The target is the UPF0102 protein BTE48_06155 from Oceanospirillum.

Target sequence: MDKVQSYQMGMEAENYALAYLEQQGLGFSARNVRFKGGELDLVMQHHDVRVFVEVRFRKSNRYGNAAESITSTKQQRLIRAALLYNQRFPTSQPWRIDVVTLTPTTKTGVLNVQWLESAITA

Starting nanobody, numbered sequentially along the chain: QVQLVESGGGLVQAEGSLRLSCLVSGDSFEFYLMGWYRQAPGKQREFVARITGMGITFYADSVRGRFTISKDNSKKTLYLQMGSLQPEDTAVYYCRLLPYYDYWGQGTQVTVSS

In silico complex, binder last:
């Protein structure tokens, strides 16, 4: 998969995750927020909680699992980006970092969604 | 720098059909999440339908089977085909485009008479 196809797949995965999360009742705040050394895929609102969402797309659910955890380095970058976002856009509300993992199904246009709330903790 | 122009609204009898269009001006169209929302008087704006960049569609339960969202990348136009219209479908319909920021059209009125 070349860089253009990888970008397109990443944008599509984020689009799907965003649509899924809005159907679950979360509100959209921002996406693709970049800071030095880190970035945030989606920033959402769930009731009184600010939710940062890392979106992952996997080609096969058969070989992946929920234990295919984000590396310690990536986790630290996500926490740092979340803290920088909170400094730029202050809130008195609690916040969390979720992970949404998407994998193909046999049904065209339908992805398997694994939504792990509070998957990354500071 | 991105503009959304809805058209196709109007007055229609119950059980009738309408096709809404949303012309998008600006950079890229193809890969963005897009959708239709509606707001009836005195109510909050509600989700109607969404389509992803590669054509995956989502519908509110209240319109599933009656409405079809689609797009034409070459014309940079998003569509909502509305069939079996009922008076409760009366609302201002808004086009939404979601590249990095949330963009909304000005809305087009749909009125369904009994």
């Amino acid at each position: 998969m070349d860089k253009v196809q990888s970008y397109q797949m990443g944008m599509e995965a984020e689009n799907y995750a965003l649509a899924y999360l809005e159907q679950q009742g979360l509100g959209f705040s921002a996406r693709n927020v970049r800071f030095k050394g880190g970035e945030l895929d989606l920033v959402m609102q769930h009731h009184d909680v600010r939710v940062f969402v890392e979106v992952r797309f996997r080609k096969s659910n058969r070989y992946g699992n929920a234990a295919e955890s984000i590396t310690s380095t990536k986790q630290q970058r996500l926490i740092r980006a979340a803290l920088l976002y909170n400094q730029r856009f202050p809130t008195s509300q609690p916040w969390r970092i979720d992970v949404v993992t998407l994998t193909p199904t046999t049904k065209t246009g339908v992805l398997n969604v694994q939504w792990l709330e509070s998957a990354i903790t500071a | 720098q991105v503009q959304l122009v809805e058209s196709g609204g109007g007055l229609v009898q119950a059980e009738g059909s309408l096709r809404l269009s949303c012309l998008v001006s600006g950079d890229s169209f193809e890969f963005y999440l897009m959708g239709w929302y509606r707001q009836a008087p005195g109510k909050q704006r509600e989700f109607v339908a969404r389509i992803t960049g590669m054509g995956i569609t989502f519908y509110a339960d209240s319109v599933r089977g009656r409405f079809t969202i689609s797009k034409d990348n070459s014309k940079k136009t998003l569509y909502l085909q509305m069939g079996s219209l009922q008076p409760e479908d009366t609302a201002v319909y808004y086009c939404r485009l979601l590249p990095y920021y949330d963009y909304w059209g000005q809305g087009t009125q749909v009125t369904v008479s009994s």

All structures and binding outcomes here are computed, and none has been tested by experiment.

## Round 1: I56F and F58L

The I56F/F58L variant is predicted to lose much of its affinity for the target. In the parent, here the starting design, CDR2 residue Ile56 lies against target Tyr16 and Gly109, and Phe58 against target Tyr16 and Ala19. The variant has no reliable placement. Exchanging the aliphatic and aromatic side chains may spoil the fit around Tyr16, but the two effects cannot be separated.

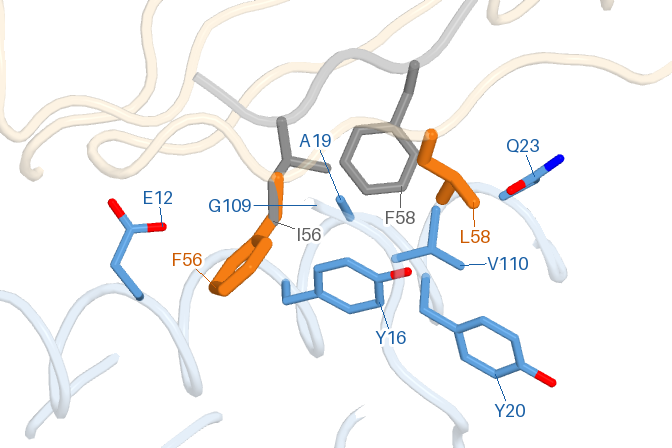
I56F and F58L near target Tyr16, Ala19 and Gly109, with old side chains gray, new ones orange and target residues blue. In every panel, a dashed line is a polar contact in that particular model; some don't hold up in repeat predictions, and the text doesn't count them.

## Round 2: G55P

The G55P variant looks, in the model, like neither a better nor a worse binder than the parent. Gly55 in CDR2 only grazes target Glu12, and proline makes no lasting contact. The loop apparently accepts a more rigid residue here, but the parent stays.

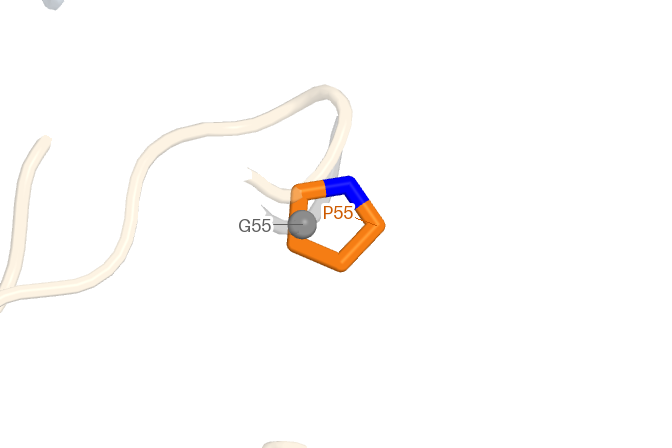
The G55P site, with no target residue close enough to be drawn.

## Round 3: R96E and Y100F

With R96E and Y100F, predicted binding deteriorates sharply relative to the parent. In CDR3, Arg96 forms a salt bridge with target Glu22, while Tyr100 hydrogen-bonds to target Tyr7 and rests against target Asn32. The variant cannot be placed with confidence. Putting a negative charge opposite Glu22 is a plausible cause, although the loss of the Tyr100 hydroxyl is not tested separately.

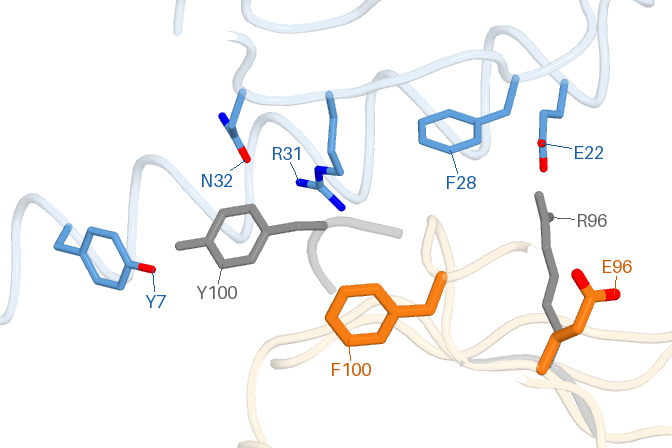
R96E and Y100F overlaid on the parent's pose, near target Tyr7, Glu22 and Asn32.

## Round 4: D102N

All told, the D102N variant is expected to bind the target more weakly. Asp102 in CDR3 only brushes target Phe28, yet replacing its carboxylate with a neutral amide leaves the binding mode uncertain. So light a contact does not explain the loss.

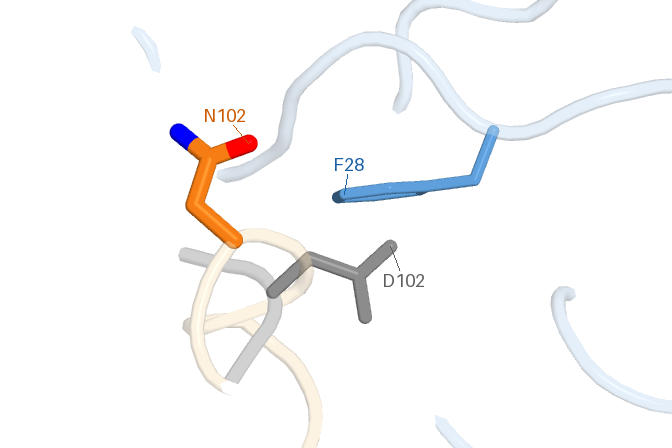
D102N overlaid on the parent's pose, beside target Phe28.

## Round 5: L33W

Binding after L33W is predicted to be greatly reduced. Leu33 in CDR1 sits against Asn15 and Leu18 on a target helix, and no dependable pose emerges with tryptophan. The indole is probably too large for the space that leucine fills.

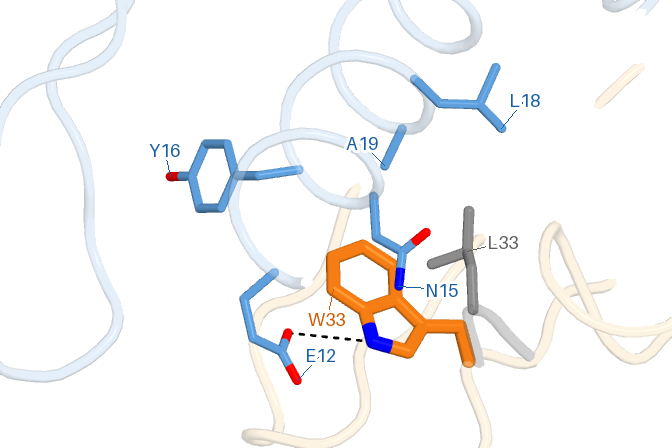
L33W with target Asn15, Leu18 and Ala19.

## Round 6: F31S and Y100V

The F31S/Y100V variant is predicted to gain affinity for the target. In CDR1, Ser31 gives up the contact of Phe31 with target Gln8 but keeps the backbone hydrogen bond to target Asn15. In CDR3, Val100 trades the contacts of Tyr100 with target Tyr7 and Asn32 for a hydrogen bond between its backbone and that of target Arg31. Binder Tyr101 also comes to rest on target Ala30.

Valine favors an extended backbone and may help CDR3 pair with this target strand, though neither swap can be credited alone. Both are carried forward in the new parent.

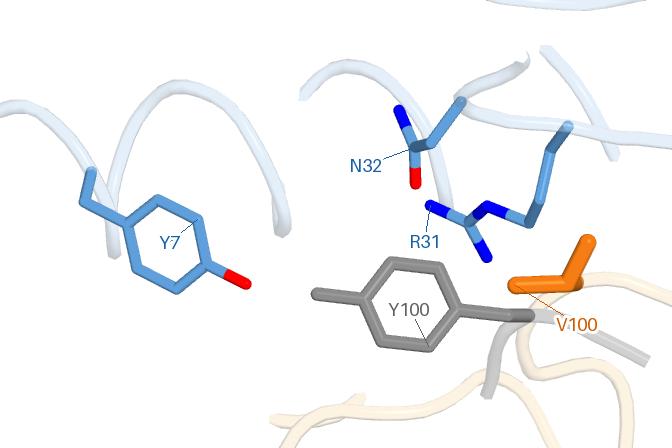
Y100V with target Tyr7, Arg31 and Asn32.

## Round 7: M54F

The M54F variant looks like a better binder than the parent in the prediction. Met54 in CDR2 leans on target Glu12 and forms a backbone hydrogen bond to it. Phe54 keeps both interactions and also reaches target Gln8 and Met9. The flat ring probably covers more of the helix surface than the flexible methionine does. This variant becomes the parent.

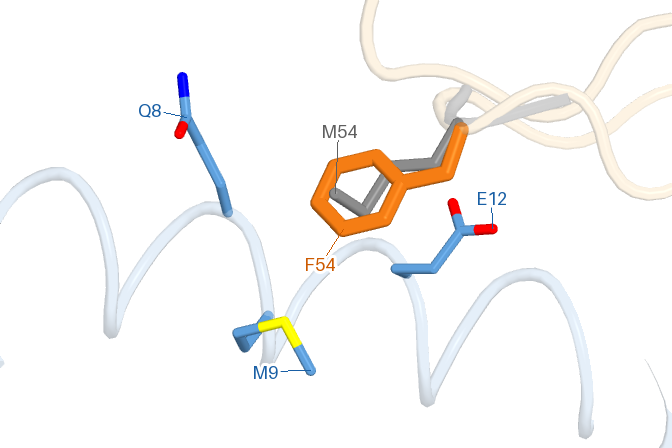
M54F with target Gln8, Met9 and Glu12.

## Round 8: G53H

With G53H, modelled binding deteriorates severely. Gly53 in CDR2 makes a backbone hydrogen bond to target Glu12, and the histidine variant finds no convincing placement. The loop may pass too close to the helix to fit a ring, or may need a backbone shape that favors glycine.

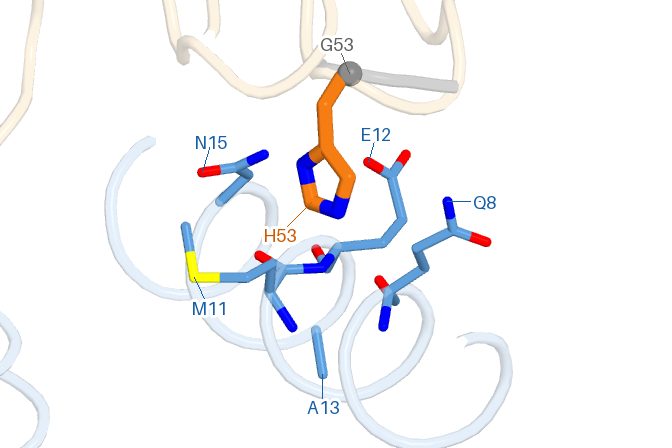
G53H overlaid on the parent's pose, near target Met11, Glu12 and Asn15.

## Round 9: T52N

All told, the T52N variant is expected to bind far more weakly. Thr52 in CDR2 hydrogen-bonds to target Glu12 and nestles against both Glu12 and Asn15. With asparagine, the pose is unresolved. An amide can also donate hydrogen bonds, so the site probably depends on the particular reach and branched shape of threonine.

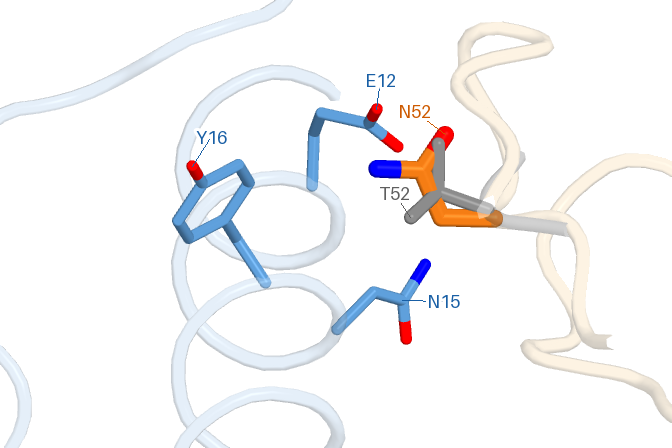
T52N overlaid on the parent's pose, near target Glu12, Asn15 and Tyr16.

## Round 10: F58W and Y101R

Binding after F58W and Y101R is computed to be much reduced. In the parent, Phe58 covers target Tyr16 and Ala19, and Tyr101 lies on target Ala30. The variant has no trustworthy pose. Tryptophan may crowd the helix, and arginine brings a charge to a small nonpolar contact, so either or both could be responsible.

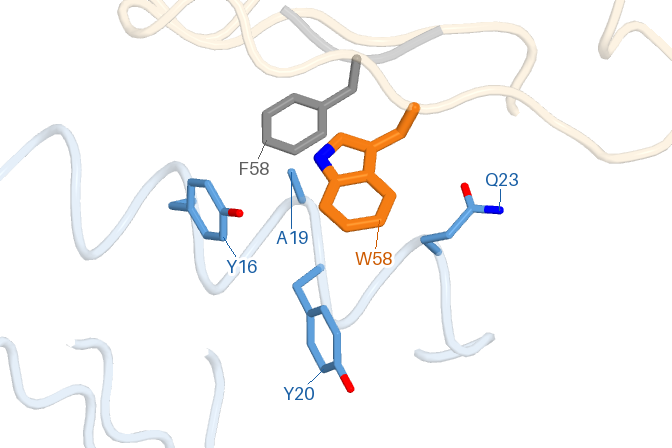
F58W with target Tyr16, Ala19, Tyr20 and Gln23.

## Round 11: F58S

The F58S variant is predicted to lose a great deal of affinity. Serine removes the ring that meets target Tyr16 and Ala19, and the nanobody no longer docks reliably. This single swap suggests that the patch needs substantial hydrophobic cover. The earlier leucine and tryptophan variants hint that shape matters too, but each carries a second swap.

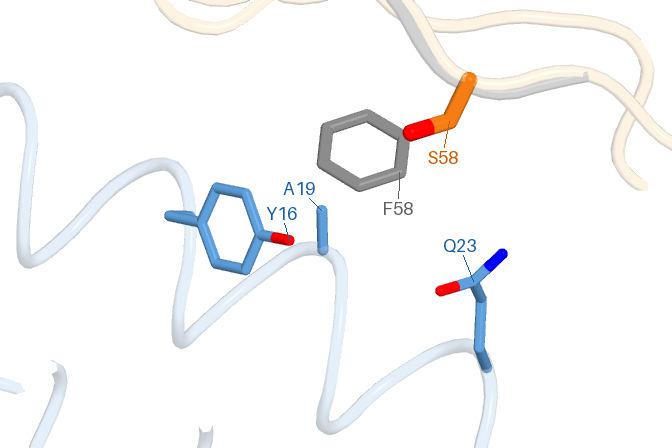
F58S overlaid on the parent's pose, near target Tyr16, Ala19 and Gln23.

## Round 12: G55R

The G55R variant looks about equal to the parent in predicted binding. The faint contact of Gly55 with target Glu12 disappears, and arginine finds no steady partner despite that acidic neighbor. Together with the proline result, this suggests that a side chain here points away from the target. Gly55 is retained.

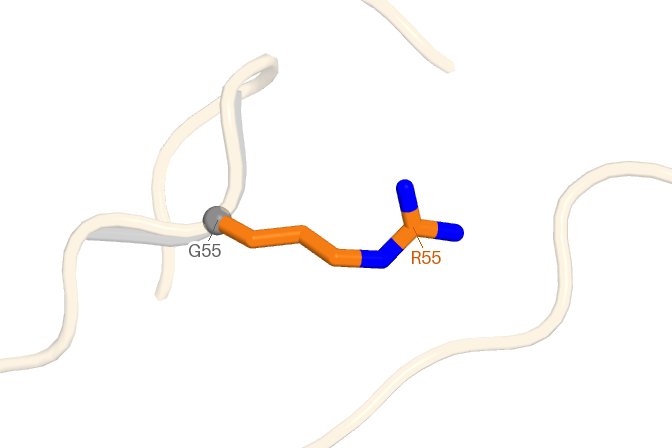
The G55R site, with no target residue near enough to be shown.

## Round 13: P99A

With P99A, predicted binding improves on the parent. Pro99 in CDR3 has a backbone hydrogen bond to target Arg31, whereas Ala99 only skims target Phe28 and Arg31. However, binder Tyr32 in CDR1 now settles against Arg31. The benefit is probably indirect, with removal of the proline ring letting the loops adjust around that arginine. The swap joins the parent.

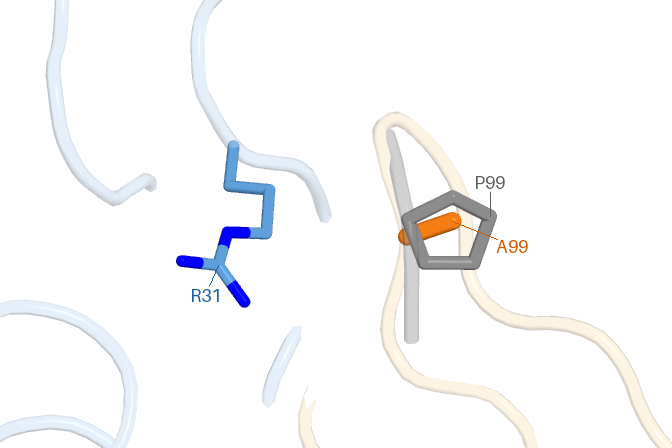
P99A beside target Arg31.

## Round 14: D102Y

All told, the D102Y variant is modelled to bind much more weakly. In the current parent, Asp102 rests against target Phe28. Tyr102 keeps that contact and adds a hydrogen bond to the Phe28 backbone. Yet in CDR1, Tyr32 loses target Met11 and Arg31, and Leu33 loses its backbone hydrogen bond to target Asn15.

The larger ring may shift the nanobody, so that a local gain costs contacts elsewhere. Since the similarly sized asparagine also fares worse, the charge of Asp102 may matter as well.

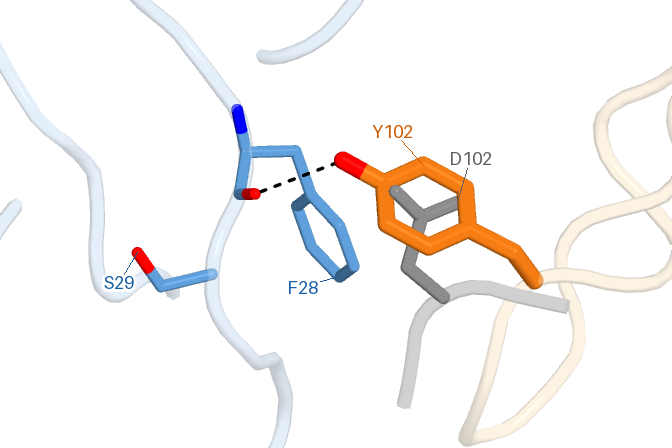
D102Y with target Phe28 and Ser29.

## Round 15: I56L

Binding after I56L is predicted to be essentially unchanged. Leucine meets target Tyr16 and Gly109 just as isoleucine does, suggesting that either branching pattern suits this spot. The parent keeps Ile56.

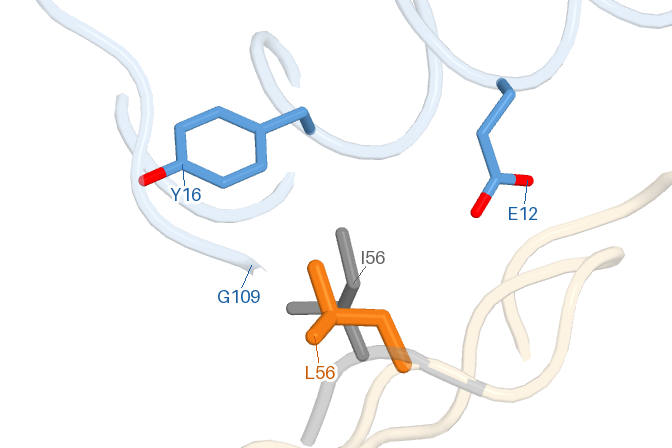
I56L with target Glu12, Tyr16 and Gly109.

## Round 16: T52A

The T52A variant is expected to suffer a large loss of affinity. Alanine cannot make the hydrogen bond of Thr52 to target Glu12, and it has only glancing contact with Glu12, Asn15 and Ala19. Binder Gly53 also loses its bond to Glu12, and framework Tyr37 its bond to target Glu22. Binder Phe54 leaves target Gln8 and picks up Ala13 and Leu111. Given the asparagine result, threonine seems to hold CDR2 in register through both its hydroxyl and its shape.

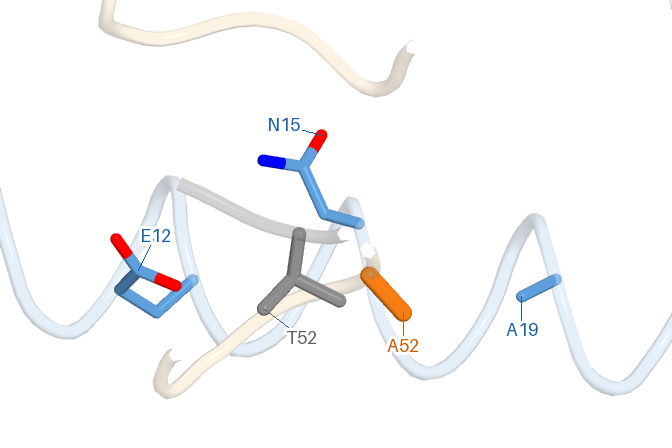
T52A with target Glu12, Asn15 and Ala19.

## The resulting design

The best design is the parent from round 13, carrying F31S, M54F, P99A and Y100V. It has a confidently modelled interface and is predicted to bind far better than the starting nanobody.

Final sequence: QVQLVESGGGLVQAEGSLRLSCLVSGDSFESYLMGWYRQAPGKQREFVARITGFGITFYADSVRGRFTISKDNSKKTLYLQMGSLQPEDTAVYYCRLLAVYDYWGQGTQVTVSS

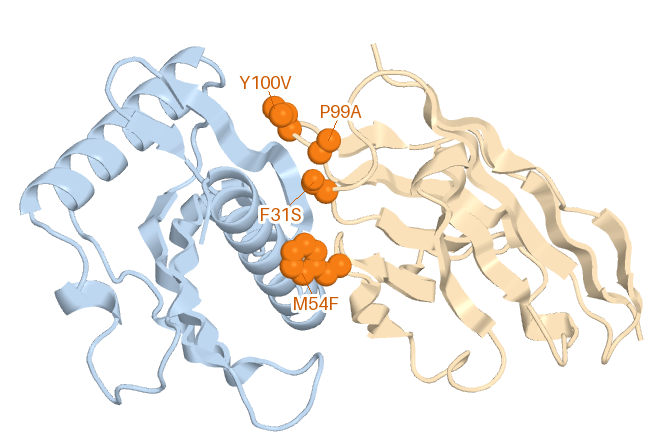
The final complex, with the target pale blue, the binder pale orange and side chains that differ from the start as orange spheres.

## What the predictions favor

Along the target helix from Gln8 to Glu22, the predictions favor a close fit. Target Glu12 takes hydrogen bonds from binder Thr52 and the backbone at 53 and 54, with glycine preferred at 53 and phenylalanine at 54. The patch around target Tyr16 and Ala19 suits Phe58 and either isoleucine or leucine at 56. Binder Leu33 fits against target Asn15 and Leu18. Target Glu22 is held by binder Arg50, Arg96 and Tyr37, none of which is tested alone.

At the target strand from Phe28 to Arg31, the favored CDR3 bonds to Arg31 through the backbone of Leu98 and Val100, with alanine at 99, Tyr101 on Ala30 and Asp102 against Phe28. Valine at 100 is supported only in combination with serine at 31. Binder position 55 tolerates very different residues without benefit.

The predictions argue against bulky rings at binder positions 33, 53 and 102, a small polar residue at 58, and replacing Thr52 or Asp102. Less certainly, they also disfavor a negative charge facing target Glu22.